Side-chain substitutions in a minibinder against a Macrococcus kinase

The starting design was a helical minibinder of 71 residues, modelled with its first two helices and the loop between them resting against a kinase from Macrococcus. Nothing was measured in a laboratory: every structure and outcome here was computed.

Target sequence: MYFTLSHKTGKYIVEKIGDHPNGCLVQVINVINHPTQGDLHARKEVEGVFFHERKALSHLEKRIVDENLLKPYDGEVTDYVYSLKQALDKMTTKLNQEDTPFNQKSLSCLSQLKKDYETQYKTTF

Starting design: QSFTIRQLNAPLNFMRKEDDFDVDDLKRQFRRRIEEHGAADPAMFAELDRAEDRASLEAVFRRLRDELAAQ

Structure prediction before any mutation:
């Protein structure tokens, strides 16, 4: 029933909820890896790019995906917001291991995203 | 303090490369970029807020780029 799915540098636990002619209909249950920040097509660049904030896929967000992208997952699932906090903490820890302009900008993006998540999920992050 | 040409073109380049993005999220982020550079103008923000799809948002970004480059 559950699968892992990678999407734009994020990684998630998803639930298959139906079939579709163009693939599988899934919904997001947990965040395993929070998306990296910035431009996916200009990796590690800070200047001269739109260094955008990349939100994790939302709780129960639905997507149609190619079945080949789904890897069976037989582990535990948790509360979505809990998983999001854990993914954010993990990325923050990684970014703090080196003081680069990219990491500093990424941490700034995550700080702003936490405010957005607090509004969206109505809890502190 | 003033936008560089690369910074002004960056959202358009992002939209060209990304085929799946949240319009409202991109509007919020671009608004913050304008505010951080001290170029806040109520008319620009109203125009930005009216955009509701990719095509209209792209048109707004082009117009704002041109206006901000003229400053």
């Amino acid at each position: 029933m559950y699968f892992t799915l990678s999407h734009k540098t994020g990684k998630y636990i998803v639930e298959k909820i139906g079939d579709h002619p163009n693939g599988c209909l899934v919904q997001v249950i947990n965040v395993i890896n929070h998306p990296t920040q910035g431009d996916l097509h200009a990796r590690k660049e800070v200047e001269g790019v739109f260094f955008h904030e990349r939100k994790a896929l939302s709780h129960l967000e639905k997507r149609i995906v190619d079945e080949n992208l789904l890897k069976p997952y037989d582990g535990e699932v948790t509360d979505y917001v809990y998983s999001l906090k854990q993914a954010l903490d993990k990325m923050t820890t990684k970014l703090n291991q080196e003081d680069t302009p990219f990491n500093q900008k990424s941490l700034s993006c995550l700080s702003q995203l936490k405010k957005d998540y607090e509004t969206q999920y109505k809890t502190t992050f | 303090q003033s936008f560089t040409i690369r910074q002004l073109n960056a959202p358009l380049n992002f939209m060209r490369k990304e085929d799946d993005f949240d319009v409202d999220d991109l509007k919020r982020q671009f608004r913050r970029r304008i505010e951080e550079h001290g170029a806040a103008d109520p008319a620009m923000f109203a125009e930005l807020d009216r955009a509701e799809d990719r095509a209209s948002l792209e048109a707004v970004f082009r117009r704002l780029r041109d206006e901000l480059a003229a400053q």

Binder Ala10 and Phe14 in helix 1, with Leu26 and Arg33 in helix 2, gathered around target Phe50, an aromatic loop residue. In the binder's connecting loop, Glu18 formed salt bridges with target Lys8 and Arg54, and Asp20 with target Arg63. Binder Gln29 and Arg32 met target Glu53. Each mutant was made by substitution in the binder, beginning from the best design so far.

The first mutant combined p.Pro11Leu, p.Phe14Tyr and p.Gln29Tyr. Pro11 had grazed target Phe50, Phe14 had lain against target Phe50 and His52, and Gln29 had hydrogen-bonded to the backbone of target Glu53. The mutant came out behind in the prediction. It could not be placed reliably on the target, and no single substitution could be blamed.

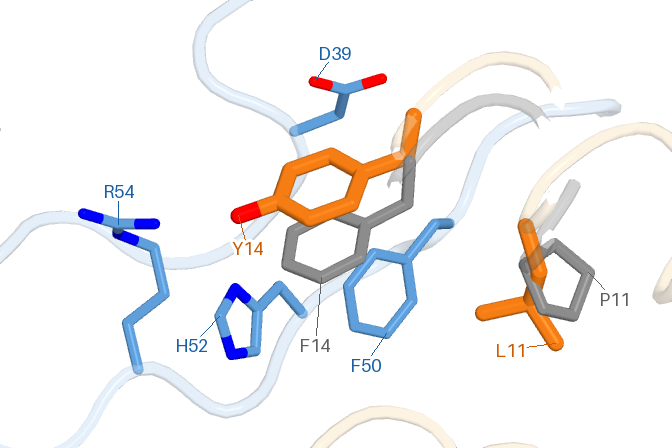
Substitutions p.Phe14Tyr and p.Pro11Leu, with old side chains gray, new ones orange, and target Asp39, Phe50, His52 and Arg54 blue. In every panel, a dashed line is a polar contact in that particular model; only those that persist from model to model count as bonds in the text.

The substitution p.Glu18Ser replaced the loop carboxylate that paired with target Lys8 and Arg54. In the prediction it fell behind the starting design, with no dependable binding mode. Serine, short and neutral, probably could not replace those salt bridges.

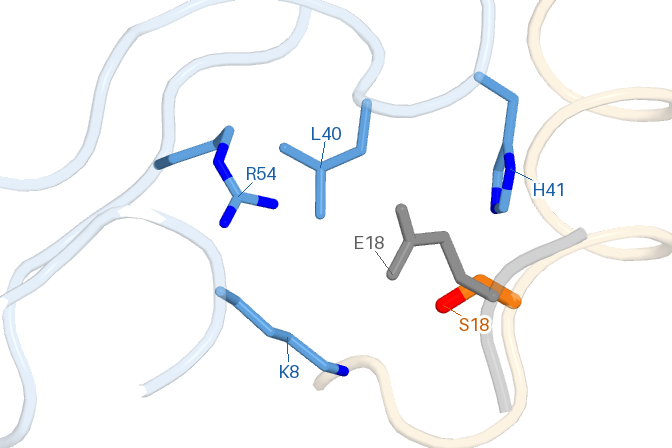
Substitution p.Glu18Ser near target Lys8, Leu40, His41 and Arg54.

In helix 2, p.Leu26Phe and p.Arg33Val changed residues touching target Phe50; Arg33 also hydrogen-bonded to the backbone of target Phe51. The pair came out about level and was not kept. Both new side chains met target Phe50, as did binder Phe30. Binder Arg6 gained bonds to target Glu45 and Gly48, while the binder loop lost bonds to target Arg54 and Lys8. Gains and losses may have cancelled.

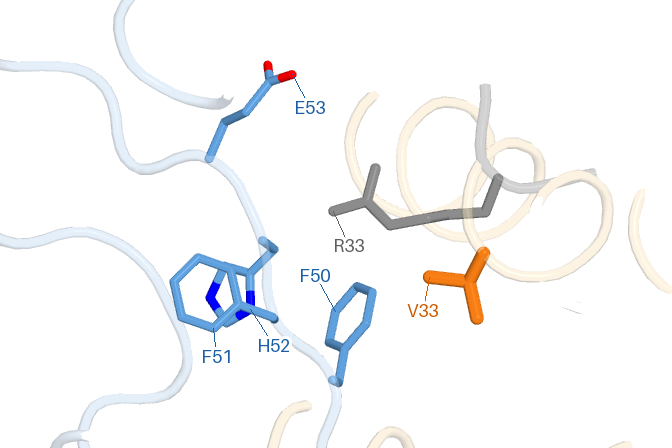
Substitution p.Arg33Val beside target Phe50, Phe51, His52 and Glu53.

The next mutant carried p.Pro11Val, p.Lys17Arg, p.Leu26Val and p.Glu35Arg. Pro11 and Leu26 bordered target Phe50, Lys17 paired with target Asp39 and touched His41, and Glu35 had no lasting target contact. This combination came out ahead and became the best design so far. Both valines rested against target Phe50, while Arg17 gave up the salt bridge but stayed against target His41, bonding to it through its own backbone. Closer packing at position 11 or the new hydrogen bond may have helped, but neither was tested alone.

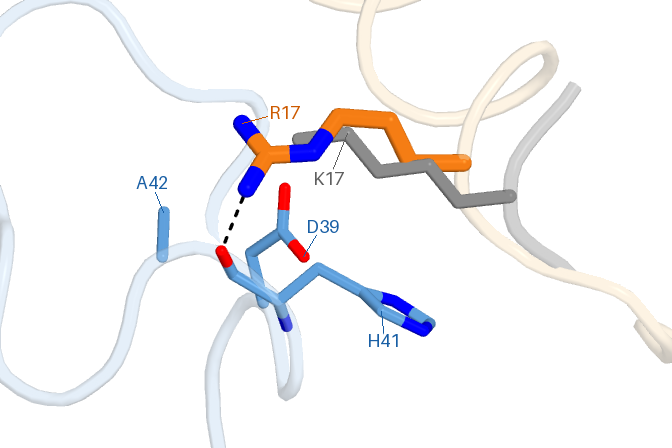
Substitution p.Lys17Arg with target Asp39, His41 and Ala42.

With p.Glu18Gln, an amide replaced the acid that bridged to target Lys8 and Arg54 and lay near the like-charged Asp39. The prediction put this mutant behind. Gln18 hydrogen-bonded to target Asp39, but binder Asp19 and Asp20 lost their bonds to target Lys8 and Arg63. Because glutamine nearly matches glutamate in size, this result and the serine result suggested that the negative charge helped hold the loop in place.

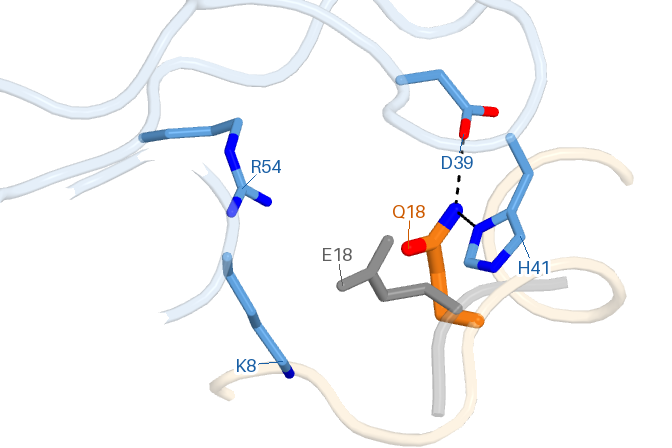
Substitution p.Glu18Gln among target Lys8, Asp39, His41 and Arg54.

A charge reversal, p.Arg17Glu, altered the helix 1 residue lying against target His41. It came out behind. Glu17 still touched that histidine, but lacked the backbone hydrogen bond and sat near target Asp39, which probably repelled it. Neither lysine nor arginine would have faced that repulsion.

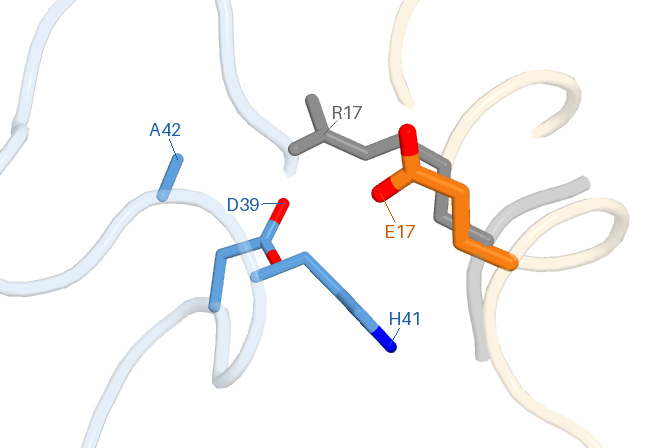
Substitution p.Arg17Glu with target Asp39, His41 and Ala42.

The substitution p.Asp24Gly removed a helix 2 side chain that made no regular contact with the target. The mutant came out ahead in the prediction and was carried forward. Gly24 made none either, so the contacts did not explain the gain.

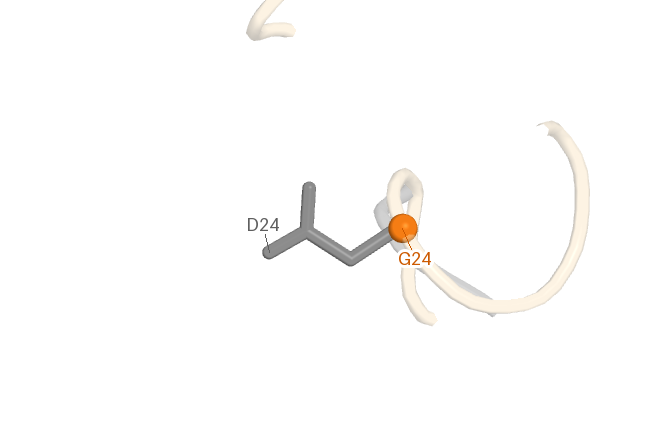
Substitution p.Asp24Gly, with no target residue near enough to draw.

Next, p.Gln29Met changed a residue that lay against target Phe50 and Glu53 and hydrogen-bonded to target His52 and the Glu53 backbone. This mutant finished far behind, and its placement on the target was uncertain. Methionine has a similar reach but no amide, which suggested that the site needed hydrogen bonding as well as packing.

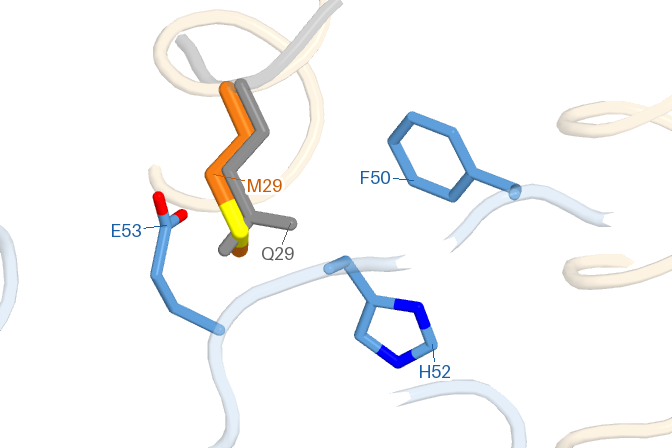
Substitution p.Gln29Met beside target Phe50, His52 and Glu53.

In helix 4, away from the interface, p.Val60Thr exchanged a methyl group for a hydroxyl. The prediction placed it ahead, making it the best design so far. Thr60 also stayed clear of the target, so any benefit was presumably indirect.

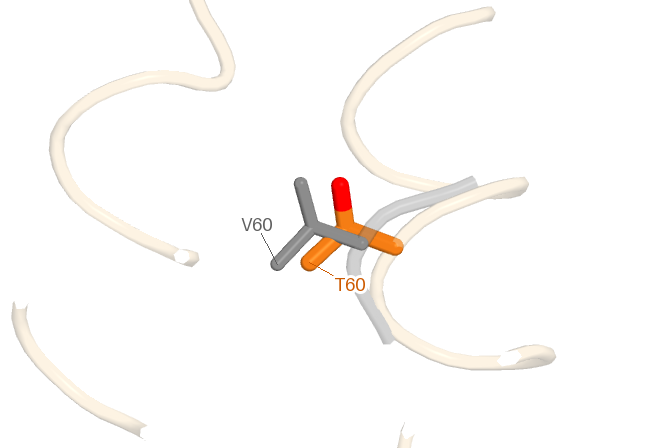
Substitution p.Val60Thr, with no target residue in drawing range.

The substitutions p.Gln1Ser, p.Phe3Trp and p.His37Ala fell at the amino terminus, in helix 1 and in helix 2, all at sites without persistent target contacts. Together they came out ahead and were retained. The new residues did not engage the target either, but binder Arg33 gained a salt bridge to target Glu53. That bridge may have contributed, although it could not be traced to one substitution.

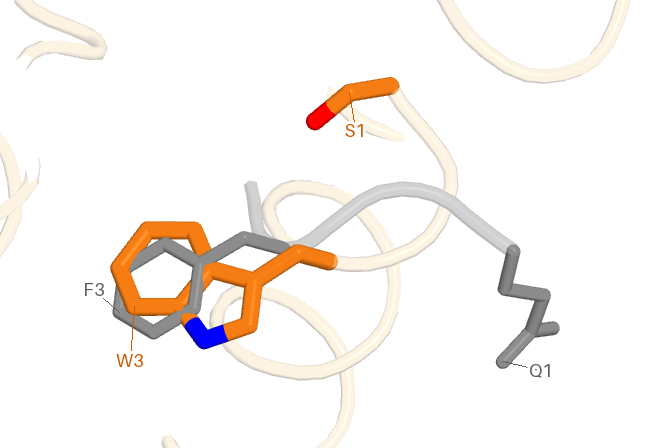
Substitutions p.Gln1Ser and p.Phe3Trp, with the old binder laid onto the new pose and no target residue close enough to draw.

Another mutant joined p.Asp19Val to p.Gln29His. Asp19 had paired with target Lys8, while Gln29 touched target Phe50 and bonded to the Glu53 backbone. It came out far behind in the prediction, without a well-defined position on the target. Losing the loop charge may have mattered, and histidine's rigid ring may have been a poor substitute for the amide. Tyrosine, methionine and histidine at position 29 had now all accompanied uncertain placement, though only methionine was tested alone.

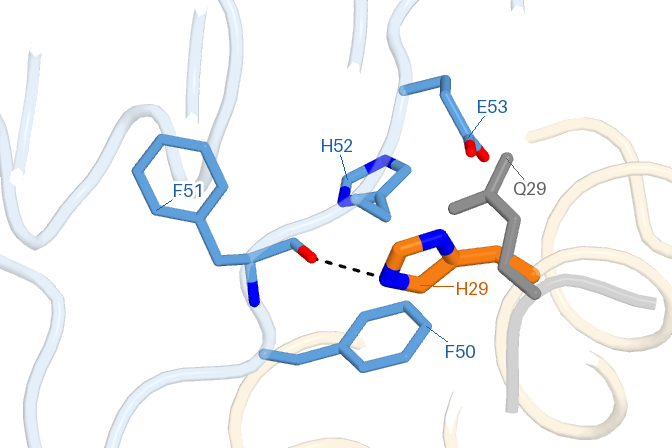
Substitution p.Gln29His near target Phe50, Phe51, His52 and Glu53.

The pair p.Asp22Ser and p.Glu52Arg replaced acidic binder loop residues that had no consistent partner on the target. This mutant moved ahead in the prediction and became the best design so far. Neither new residue found a partner, but binder Phe14 now touched target Asp39, and binder Asp20 traded its backbone bond to target Lys8 for a hydrogen bond to target His7. The substitutions may have shifted how the connecting loop settled.

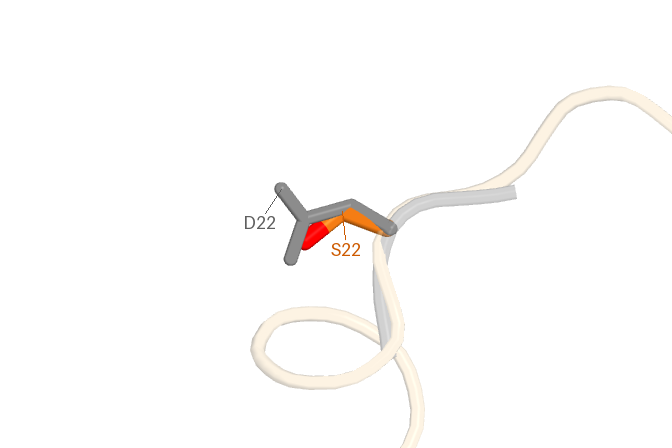
Substitution p.Asp22Ser, with no target residue close enough to show.

In that connecting loop, p.Phe21Gln replaced a ring that only brushed target His52. The mutant came out far behind, and no reliable arrangement of the complex emerged. So light a contact hardly explained the loss; the ring may instead have supported the loop's own shape.

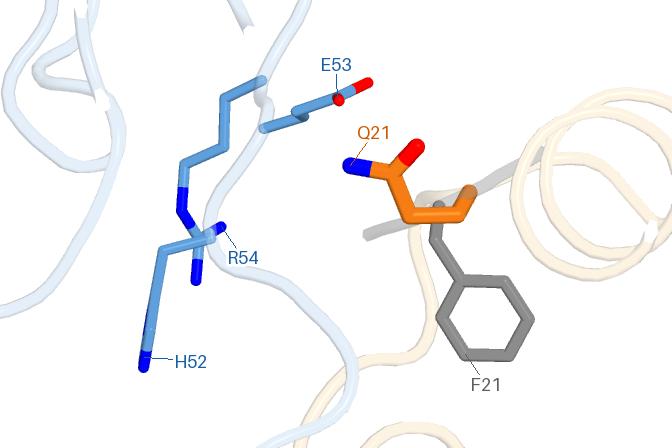
Substitution p.Phe21Gln near target His52, Glu53 and Arg54.

The reversion p.Ser1Gln was combined with p.Arg33Gln. Ser1 lay off the interface, whereas Arg33 bonded to target Glu53 and the Phe51 backbone. The prediction left this mutant behind. Gln1 remained unengaged, and Gln33 merely rested against target Phe50. Loss of the polar bonds was a plausible cause; the earlier, level mutant containing Val33 had come from a design without that salt bridge to lose.

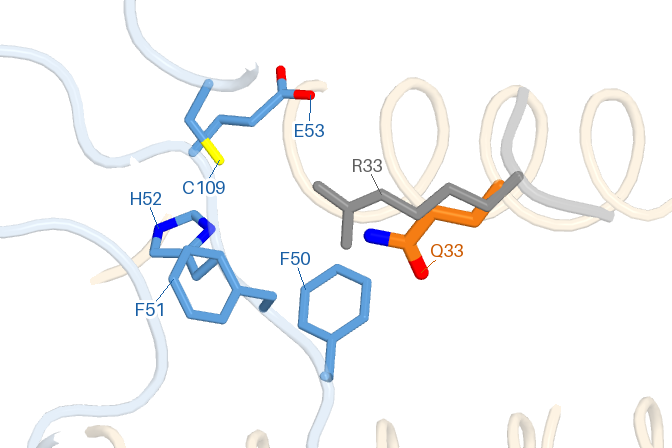
Substitution p.Arg33Gln with target Phe50, Phe51, His52, Glu53 and Cys109.

With p.Asp20Tyr, an aromatic side chain replaced the acid bonded to target His7 and Arg63. It came out behind. Tyr20 made only a backbone hydrogen bond to target Lys8, and binder Glu18 lay near the like-charged target Asp39. This basic patch apparently suited a carboxylate better than a neutral ring.

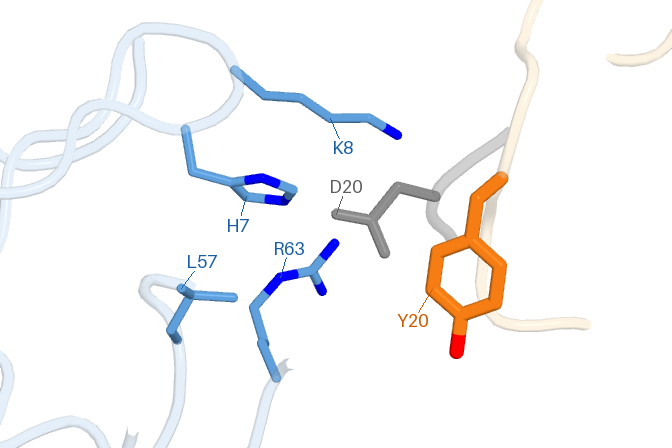
Substitution p.Asp20Tyr among target His7, Lys8, Leu57 and Arg63.

In helix 2, p.Phe30Glu put a charge where a ring had lightly touched target Phe50. The mutant fell behind in the prediction. Glu30 kept the light contact and binder Gln29 gained hydrogen bonds, but binder Asp20, Arg28 and Arg33 lost bonds to target His7, Asp116 and Phe51, respectively. An acid in these nonpolar surroundings may have disturbed the seating of the helix.

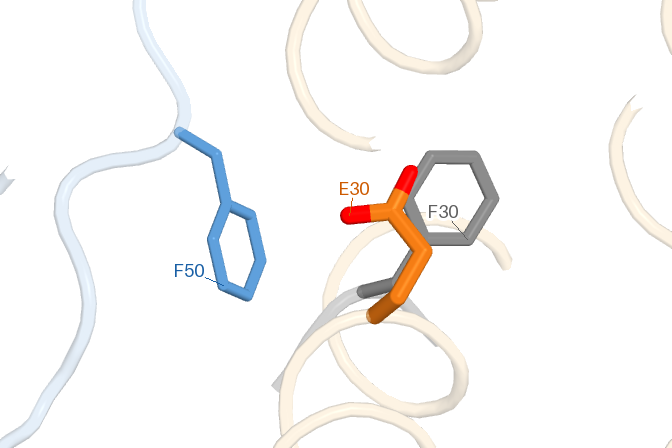
Substitution p.Phe30Glu beside target Phe50.

The substitution p.Phe21Leu kept a hydrophobic residue at the site skimming target His52. It came out far behind the best design so far. Leu21 had no stable target contact, and although some contacts formed elsewhere, binder Arg17, Asp20 and Arg28 lost bonds to target His41, His7 and Asp116. Taken with the glutamine result, this suggested that the loop needed the size or shape of the ring, beyond simple hydrophobicity.

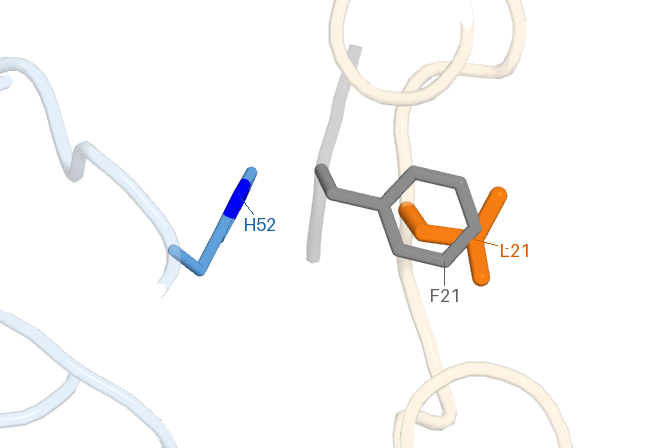
Substitution p.Phe21Leu beside target His52.

Together, p.Asp25Gly and p.Phe30Leu changed helix 2 residues that grazed target Lys55 and Phe50, respectively. The prediction put the pair far behind. Gly25 lost its contact and Leu30 met target Phe50 more fully, while binder Phe14, Arg17 and Asp20 lost interactions with target Asp39, His41 and His7. Glycine may have loosened the helix, or the missing ring may have altered the binder's packing; the effects were not separated.

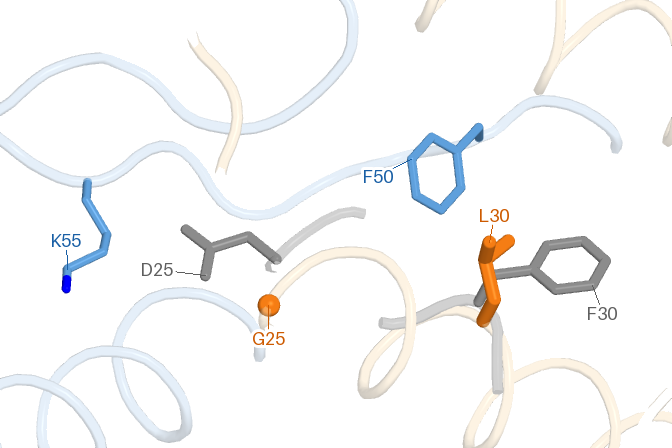
Substitutions p.Phe30Leu and p.Asp25Gly with target Phe50 and Lys55.

In the mutant with p.Val26Glu and p.Arg28Lys, the old valine had rested on target Phe50, and the old arginine had paired with target Asp116 near the like-charged Lys55. It came out far behind in the prediction. Lys28 preserved the salt bridge and Glu26 hydrogen-bonded to target His52, but binder Phe14 lost its contacts with target Asp39 and Phe50, and binder Asp20 its bond to target His7. The likelier cause, though not isolated, was the acid at a site that had accommodated leucine, phenylalanine and valine.

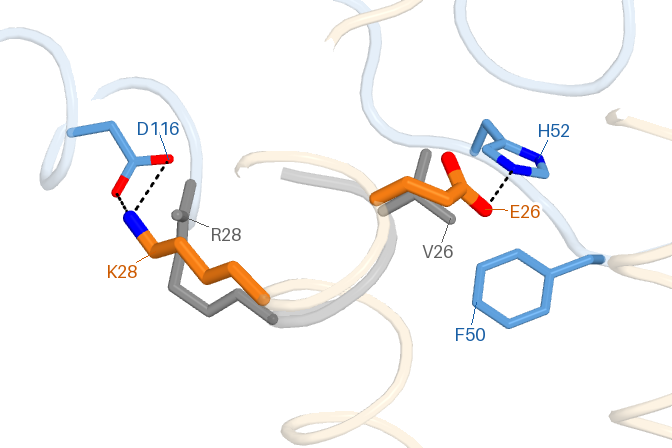
Substitutions p.Arg28Lys and p.Val26Glu with target Phe50, His52 and Asp116.

The best design overall was the mutant that introduced p.Asp22Ser and p.Glu52Arg. It also carried p.Gln1Ser, p.Phe3Trp, p.Pro11Val, p.Lys17Arg, p.Asp24Gly, p.Leu26Val, p.Glu35Arg, p.His37Ala and p.Val60Thr. It came out far ahead of the starting design in the prediction, with a confidently modelled interface.

Final design: SSWTIRQLNAVLNFMRREDDFSVGDVKRQFRRRIREAGAADPAMFAELDRARDRASLEATFRRLRDELAAQ

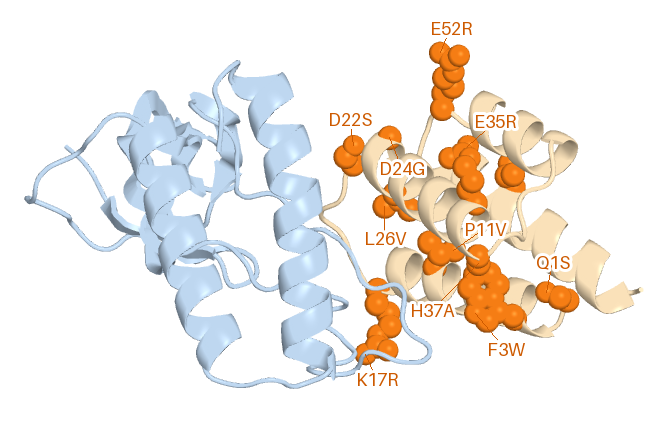
The whole final complex, with the target pale blue, the binder pale orange and side chains that differ from the start as orange spheres.

Against this target, the predictions favored a nonpolar cradle for target Phe50, built from binder Ala10, Val11, Phe14 and Val26. Beside it they favored glutamine at binder position 29, bonding to the backbone of target Glu53, and arginine at 33, reaching target Phe51 and Glu53. Binder Arg17, Arg28 and Arg32 completed the rim at target His41, Asp116 and Glu53. The connecting loop did best with acids at 18 and 20, and possibly 19, facing target Arg54, Arg63 and Lys8.

The predictions also favored keeping binder Phe21 and probably Phe30, despite their light contacts. They disfavored neutralizing the loop's contacting acids, replacing binder Gln29, or placing an acid at binder position 17, 30 or, less certainly, 26. Most predicted gains came from mutants that left the contacting side chains intact and changed residues outside the interface.